Scientist: An arginine on a helix stands out in this site on the Deinococcus phospholipid/glycerol acyltransferase. Our binder is a nanobody, with residues numbered sequentially along each chain.

The target: MTQPLWRNRPPTFASRIAGAVLRAAGWTVLLEQPPGPKVVSVVYPHTSNWDFPIGILWAWATRSPVKFVAKHSLFRPPFGGVLRAMGGVSVDRRRAGGNFVQAVADMIRDQKEIMLVVAPEGTRARADHWKSGFYYMAVKADVSIAMTVLDWGRREIGTVGYIRPTGNVHADYEKFRVCLDGRRGRKPENETPIRPREEPTGT

The starting nanobody: QVQLQESGGGLVQAGGSLRLSCAASGSDSSIEDAGWYRQAPGKQREFVAISEDEGNFYAGSVKGRFTISRDNAKNTVYLQMNSLEPEDTAVYYCNVFIDDEDYWGQGTQVTVSA

Co-folded model of the target and the binder:
């Protein structure tokens, strides 16, 4: 079975090895081709530290230009080099002038190609709603949001669709729910519902 | 909708002290990071201090004189400003980081007279 490659990039020896490792572990590699060279990607569900190595292998197998934002302090020696090699990027909020979403959007626009991966659940524990930053990053960068599944129940990893944010948060979240319905994390009890932060109730 | 209420500004003589407060309301999510920025007339807004999980960080011009602190139970961040100088005169803005987004207060005026 020929594994999919991002924007029809040619395979490399490393991409074939990463794909073989994923398949040997029972994972199916998915990749819907992106509508353009730059996207913001959500990964869902994200309930376990084991999700990270699966995602990294996926990025190598598909040759996707995956980047992720990590805390600036994590880039201190000796671990900063390893983190950058795996696709980590740093945004220093002290230098961003208190406009993190805009700083990330600017970074996206400065790249020739990027899949910026965000975990909107925030932690591996269940929360009440998704963090909103990824949505506004995509709006401000004028890019689509990739729906990336990391499904331990079906052993499926990769993108299954793309949604262009319209600014209508609730309508767009309904599209997210349709794309991501039925997906199971490694720890299903820790899955966060696919919804934005609630406004105060009380009409 | 997150709302920030700043207080504690005013007029003080050089060498004096002020304590700024910023209370956040309207969110069930906890504050991840919180900080202070300032803008003097005719200048760009500049970083003053930030409180993050890994510690507190300060602009070089205020290090040793200003102290940021937080009371997470009250969703409130403070800036203790000591040894104030006329160059510290500015509108001070509170900034909080919730759900990967920044929120800003309306600003409070601090004026340091000679």
């Amino acid at each position: 079975m020929t594994q999919p490659l991002w924007r029809n990039r040619p395979p490399t020896f490393a991409s074939r090895i990463a794909g073989a490792v994923l398949r040997a572990a029972g994972w199916t590699v998915l990749l819907e081709q992106p509508p353009g060279p730059k996207v913001v990607s959500v990964v869902y569900p994200h309930t376990s530290n084991w999700d990270f190595p699966i995602g990294i292998l996926w990025a190598w197998a598909t040759r996707s230009p995956v980047k992720f934002v990590a805390k600036h302090s994590l880039f201190r020696p000796p671990f900063g080099g390893v983190l950058r090699a795996m696709g980590g990027v740093s945004v220093d909020r002290r230098r961003a002038g208190g406009n993190f979403v805009q700083a990330v959007a600017d970074m996206i626009r400065d790249q020739k190609e990027i899949m910026l991966v965000v975990a909107p659940e925030g932690t591996r524990a269940r929360a009440d709603h998704w963090k909103s930053g990824f949505y506004y990053m995509a709006v401000k960068a004028d890019v689509s949001i990739a729906m990336t599944v990391l499904d331990w129940g079906r052993r499926e990893i990769g993108t299954v669709g793309y949604i262009r944010p319209t600014g209508n948060v609730h309508a767009d979240y309904e599209k997210f729910r349709v794309c991501l319905d039925g997906r199971r994390g490694r720890k299903p009890e820790n899955e966060t519902p696919i919804r934005p932060r609630e406004e105060p109730t009380g009409t | 909708q997150v709302q920030l209420q700043e207080s504690g500004g005013g007029l003080v003589q050089a060498g004096g002290s002020l304590r700024l407060s910023c209370a956040a309301s309207g969110s069930d999510s906890s504050i991840e990071d919180a900080g202070w920025y300032r803008q003097a007339p005719g200048k760009q807004r500049e970083f003053v201090a930030i409180s993050e999980d890994e510690g507190n960080f300060y602009a070089g011009s205020v290090k040793g004189r200003f102290t940021i602190s937080r009371d997470n139970a009250k969703n409130t961040v403070y800036l203790q400003m000591n040894s104030l100088e006329p160059e510290d005169t500015a509108v001070y803005y509170c900034n909080v980081f919730i759900d990967d987004e920044d929120y800003w207060g309306q600003g409070t005026q601090v004026t340091v007279s000679a």

Colleague: That arginine is the target's R93, in a site rich in basic residues. Every structure and binding verdict here comes from computation, not experiment.

Scientist: Which direction does predicted binding move with F97I, in the binder's CDR3?

Colleague: Upward, so it becomes the baseline. Both side chains rest against the target's R93 and F100. The binder's N95 gains contact with the target's G98, while its D33 and D102 lose salt bridges to R93. The smaller hydrophobe may let its neighbors settle more favorably.

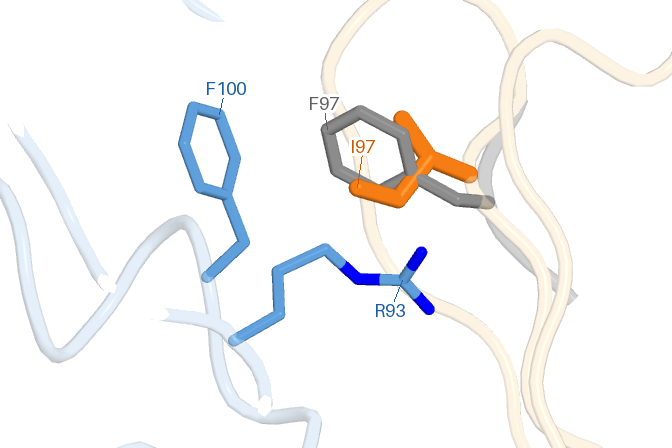
F97I beside the target's R93 and F100, with the old side chain gray, the new one orange and target residues blue. These views use one predicted model apiece and draw its polar contacts as dashes; the text goes by what most predictions agree on, which may be fewer bonds.

Scientist: Real talk, is Y103W, also in CDR3, bad news for binding?

Colleague: No, predicted binding rises, and we carry it forward. Tyrosine hydrogen bonds to the target's R197, whereas tryptophan only grazes it. The binder's E101 now forms a salt bridge with that arginine, which may repay the loss.

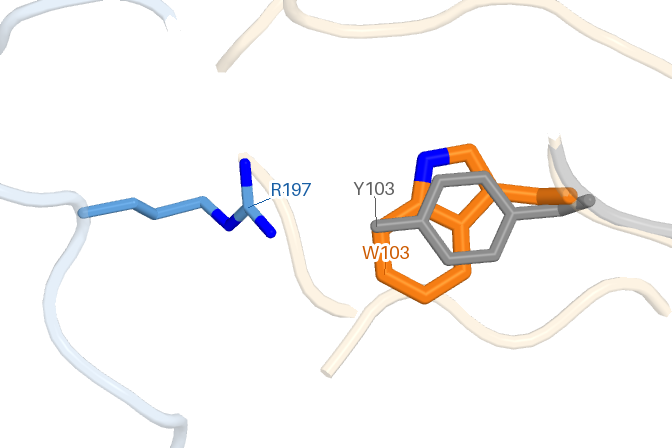
Y103W with the target's R197.

Scientist: Would A34L in CDR1 make the binder better?

Colleague: Probably not; it looks worse in the prediction, so alanine stays. Either residue hardly reaches the target's R93, and the contacts don't explain the drop.

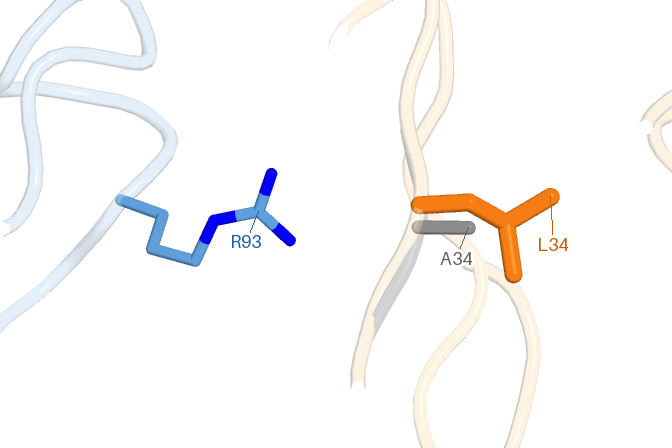
A34L with the target's R93.

Scientist: Which way does modelled binding move with S29E in CDR1?

Colleague: Downward, so the baseline stands. Serine hydrogen bonds to H129 on a target loop, but glutamate just brushes it. The longer side chain seems poorly placed to make that bond.

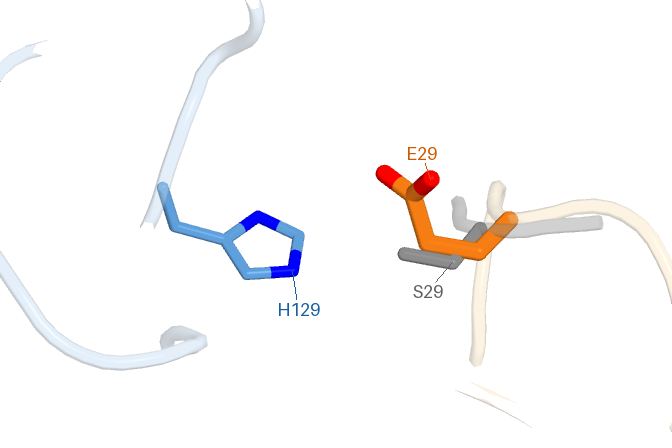
S29E with the target's H129.

Scientist: Is the CDR1 substitution E32M bad news?

Colleague: Yes, predicted binding suffers badly, and we keep glutamate. It forms a salt bridge with the target's K131. Uncharged methionine finds no lasting partner, and the nanobody sits differently, suggesting that the charge pair helps position it.

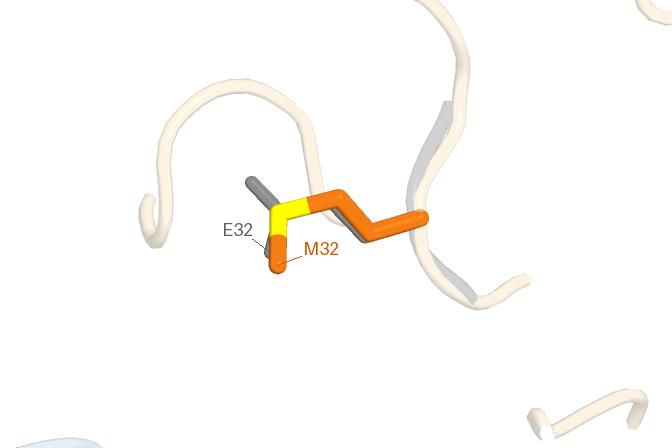
E32M, with the old binder laid onto the new pose and no target residue near enough to draw.

Scientist: Would D33S, next door, improve the binder?

Colleague: Probably not; predicted binding weakens, so aspartate remains. Its salt bridge to the target's K71 gives way to a glancing contact with R93. The binder's D53 picks up K71, apparently without making up the difference.

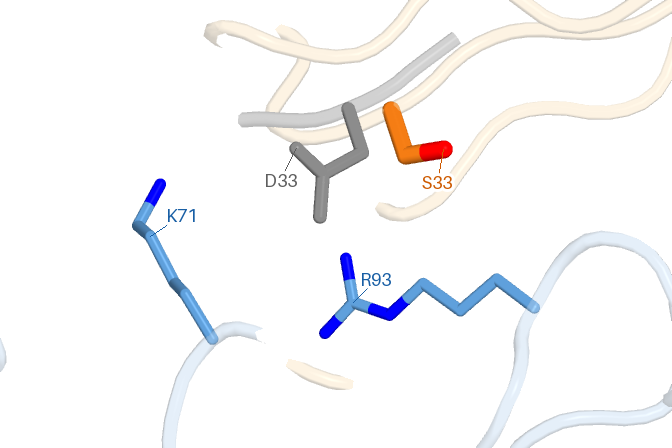
D33S with the target's K71 and R93.

Scientist: Where does predicted binding go with D33F?

Colleague: Sharply downward, leaving the baseline unchanged. A neutral ring replaces the carboxylate that pairs with the target's K71, and no reliable pose emerges. Bulk may compound the loss of charge.

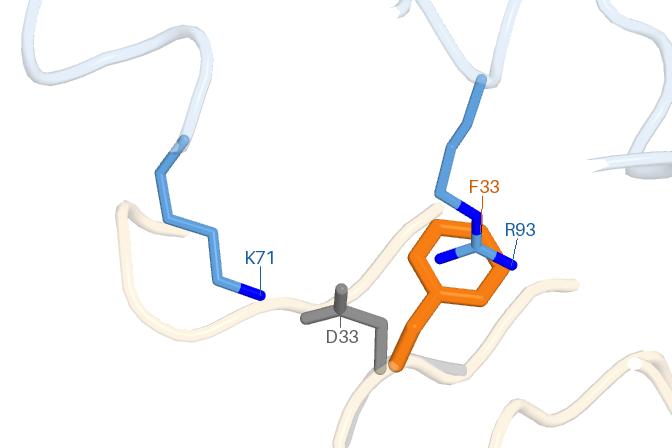
D33F laid onto the earlier design's pose, with the target's K71 and R93.

Scientist: Is I97P, in CDR3, bad news for binding?

Colleague: Yes, predicted binding falls steeply, so isoleucine stays. Proline still meets the target's R93 but loses F100. The binder also loses its S29 hydrogen bond to H129, its E32 salt bridge to K131 and its D99 backbone bond to S132, although D53 gains K71. Proline's constrained backbone may distort the loop.

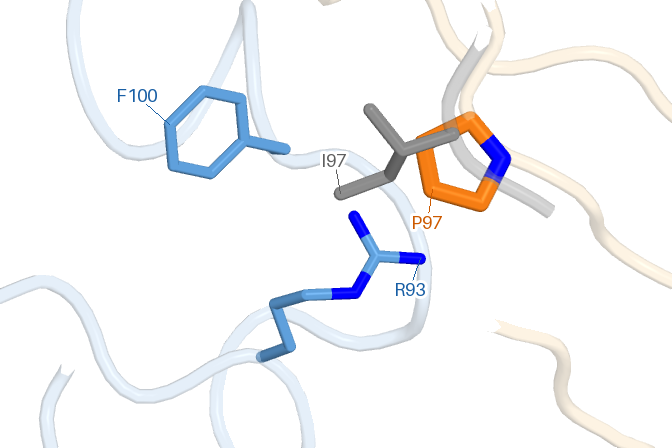
I97P with the target's R93 and F100.

Scientist: Would E52N in CDR2 make the binder better?

Colleague: Probably not; the prediction is far worse, and we discard it. Glutamate only skims the target's R93, yet with asparagine the complex has no dependable pose. Direct contacts don't explain this, though negative charge near a basic patch could matter.

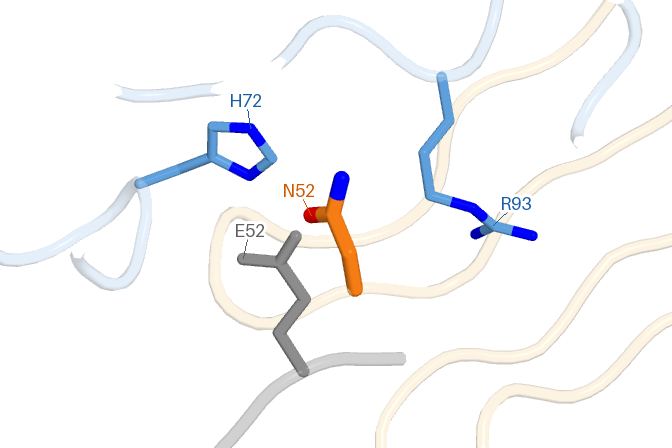
E52N with the target's H72 and R93.

Scientist: Which direction does the D33H trial move predicted binding?

Colleague: Far downward, so aspartate stays again. Histidine cannot supply the negative charge that pairs with the target's K71, and the placement becomes uncertain. All three replacements remove the acid, and the two rings fare worse than serine, suggesting that size matters too.

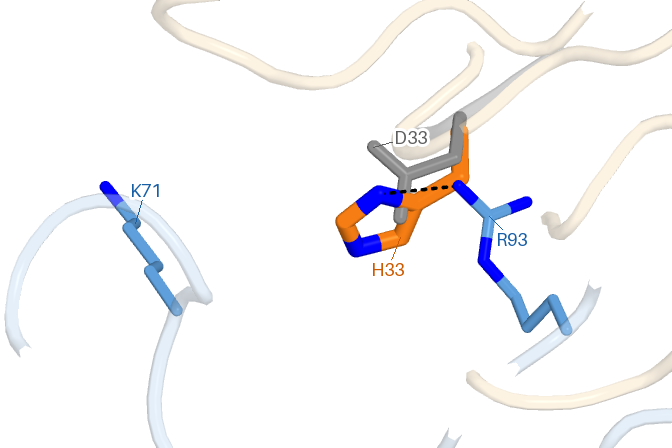
D33H with the target's K71 and R93.

Scientist: Real talk, is D102F in CDR3 bad news?

Colleague: Yes, modelled binding suffers greatly, and the baseline holds. Aspartate nestles against the target's N99 and F100 and hydrogen bonds to the backbone of its F100 and V101. Phenylalanine's ring cannot make those bonds, and no convincing pose is found.

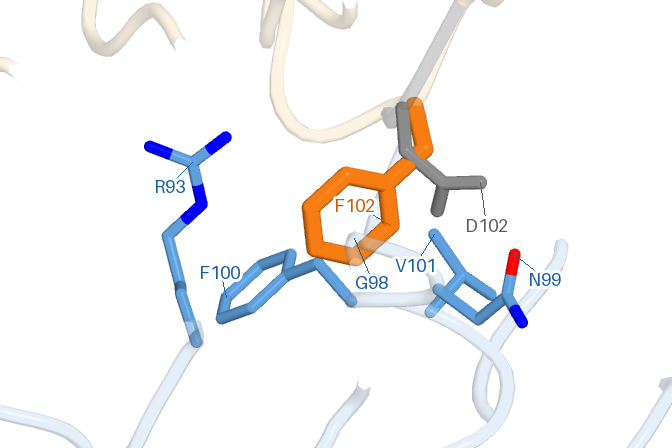
D102F laid onto the earlier design's pose, with the target's N99, F100 and V101.

Scientist: Would D102Y make the binder better?

Colleague: Probably not; it looks much worse in the prediction and is set aside. The nanobody shifts pose, with tyrosine lying against the target's D128 and H129 and hydrogen bonding to the latter. Those contacts apparently cannot replace aspartate's hold on the target backbone.

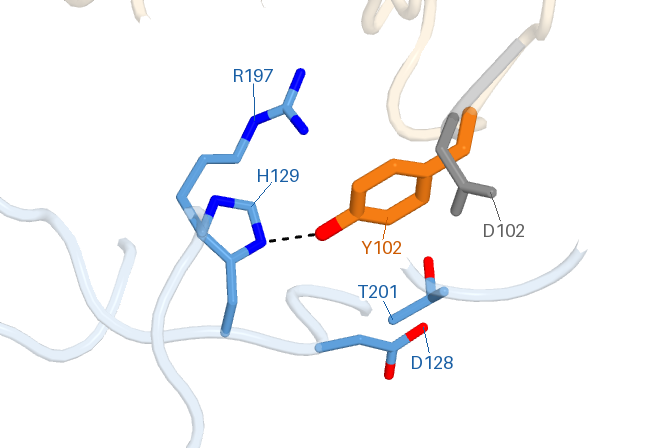
D102Y with the target's D128 and H129, the old binder laid onto the new pose.

Scientist: Which way does computed binding move with E101R in the binder's CDR3?

Colleague: Upward, giving a new baseline. Glutamate touches the target's V101, S132 and Y136, with a hydrogen bond to S132 and a salt bridge to R197. Arginine retains only Y136. Elsewhere the binder's V2 meets R197 and its D53 pairs with K71, while its S29 loses the bond to H129 and its D99 a backbone bond to S132. Arginine can lie favorably along an aromatic ring, but this mixed exchange doesn't clearly explain the gain.

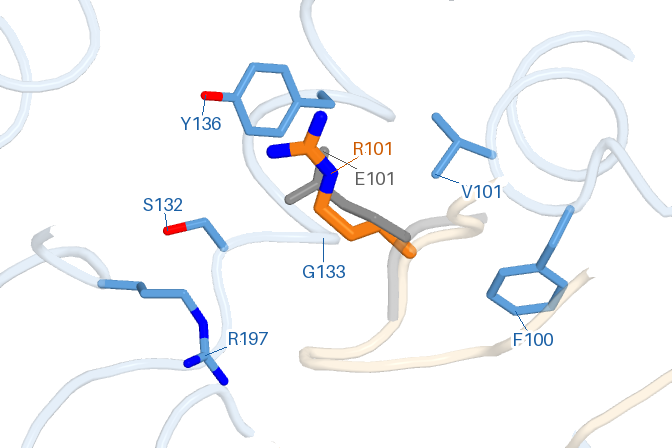
E101R with the target's V101, S132, Y136 and R197.

Scientist: Is E32I, back in CDR1, bad news for binding?

Colleague: Yes, predicted binding drops heavily, so glutamate stays. Isoleucine cannot form the salt bridge to the target's K131, and no trustworthy pose results. Together with methionine, it points to a need for the acid.

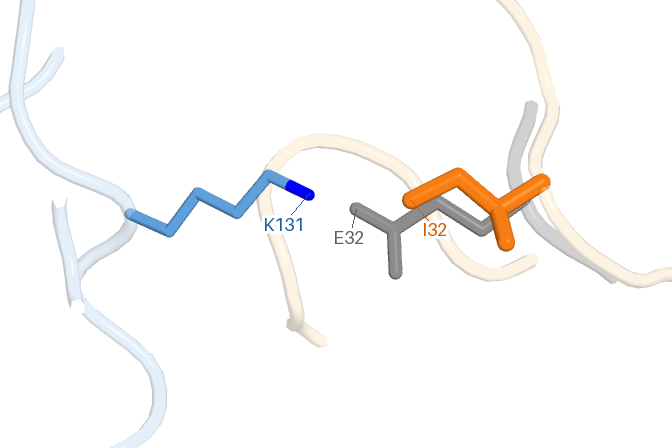
E32I laid onto the earlier design's pose, with the target's K131.

Scientist: Would D102G in CDR3 improve the binder?

Colleague: Probably not; the prediction is far worse, and we retain aspartate. Glycine gives up the hydrogen bonds to the target backbone and scarcely reaches its G98 and F100. The binder's V2 also loses R197, and its D99 loses the bond to H129. Since removing the side chain hurts as well, bulk alone is unlikely to explain the results at this position.

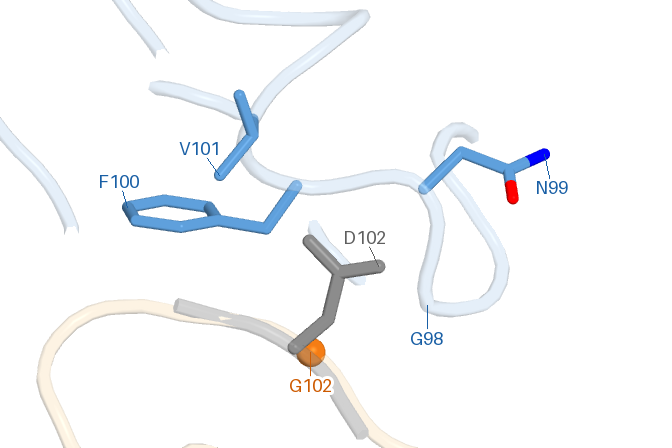
D102G with the target's G98, N99, F100 and V101.

Scientist: Which design comes out best overall?

Colleague: The one carrying F97I+Y103W+E101R. It has a confidently modelled interface and is predicted to bind far better than the start.

Its sequence: QVQLQESGGGLVQAGGSLRLSCAASGSDSSIEDAGWYRQAPGKQREFVAISEDEGNFYAGSVKGRFTISRDNAKNTVYLQMNSLEPEDTAVYYCNVIIDDRDWWGQGTQVTVSA

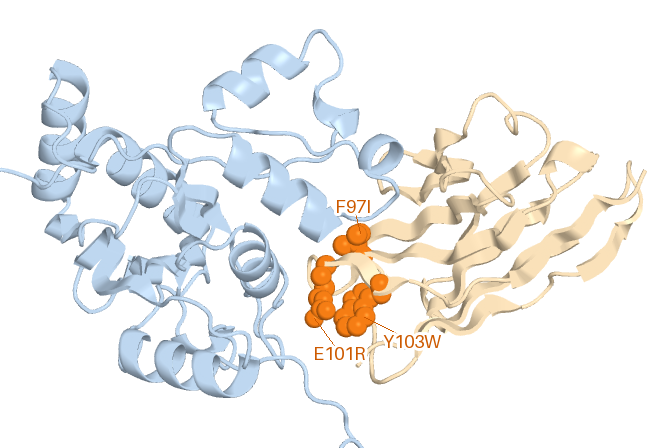
The whole final complex, target pale blue and binder pale orange, with side chains that differ from the start shown as orange spheres.

Scientist: So what does this target want from a binder?

Colleague: The predictions favor acids in particular places: the binder's E32 against the target's K131, its D33 against K71, and its D102 against the backbone of F100 and V101. They also favor keeping the binder's E52, for less obvious reasons. Acid is not preferred everywhere, since arginine beside the target's Y136 beats glutamate at binder position 101, and serine beats it at 29.

At binder position 97, the predictions favor isoleucine, a compact hydrophobe against the target's R93 and F100, and at 103 they favor tryptophan. The binder's D99 reaches the target's H129, K131 and R197, while its framework Y37, F47 and W104 line the stretch from R93 to N99, though no trial tests those positions.

The substitutions to avoid, by these predictions, are proline at binder position 97, leucine at 34, and those that strip the acid from 32, 33, 52 or 102.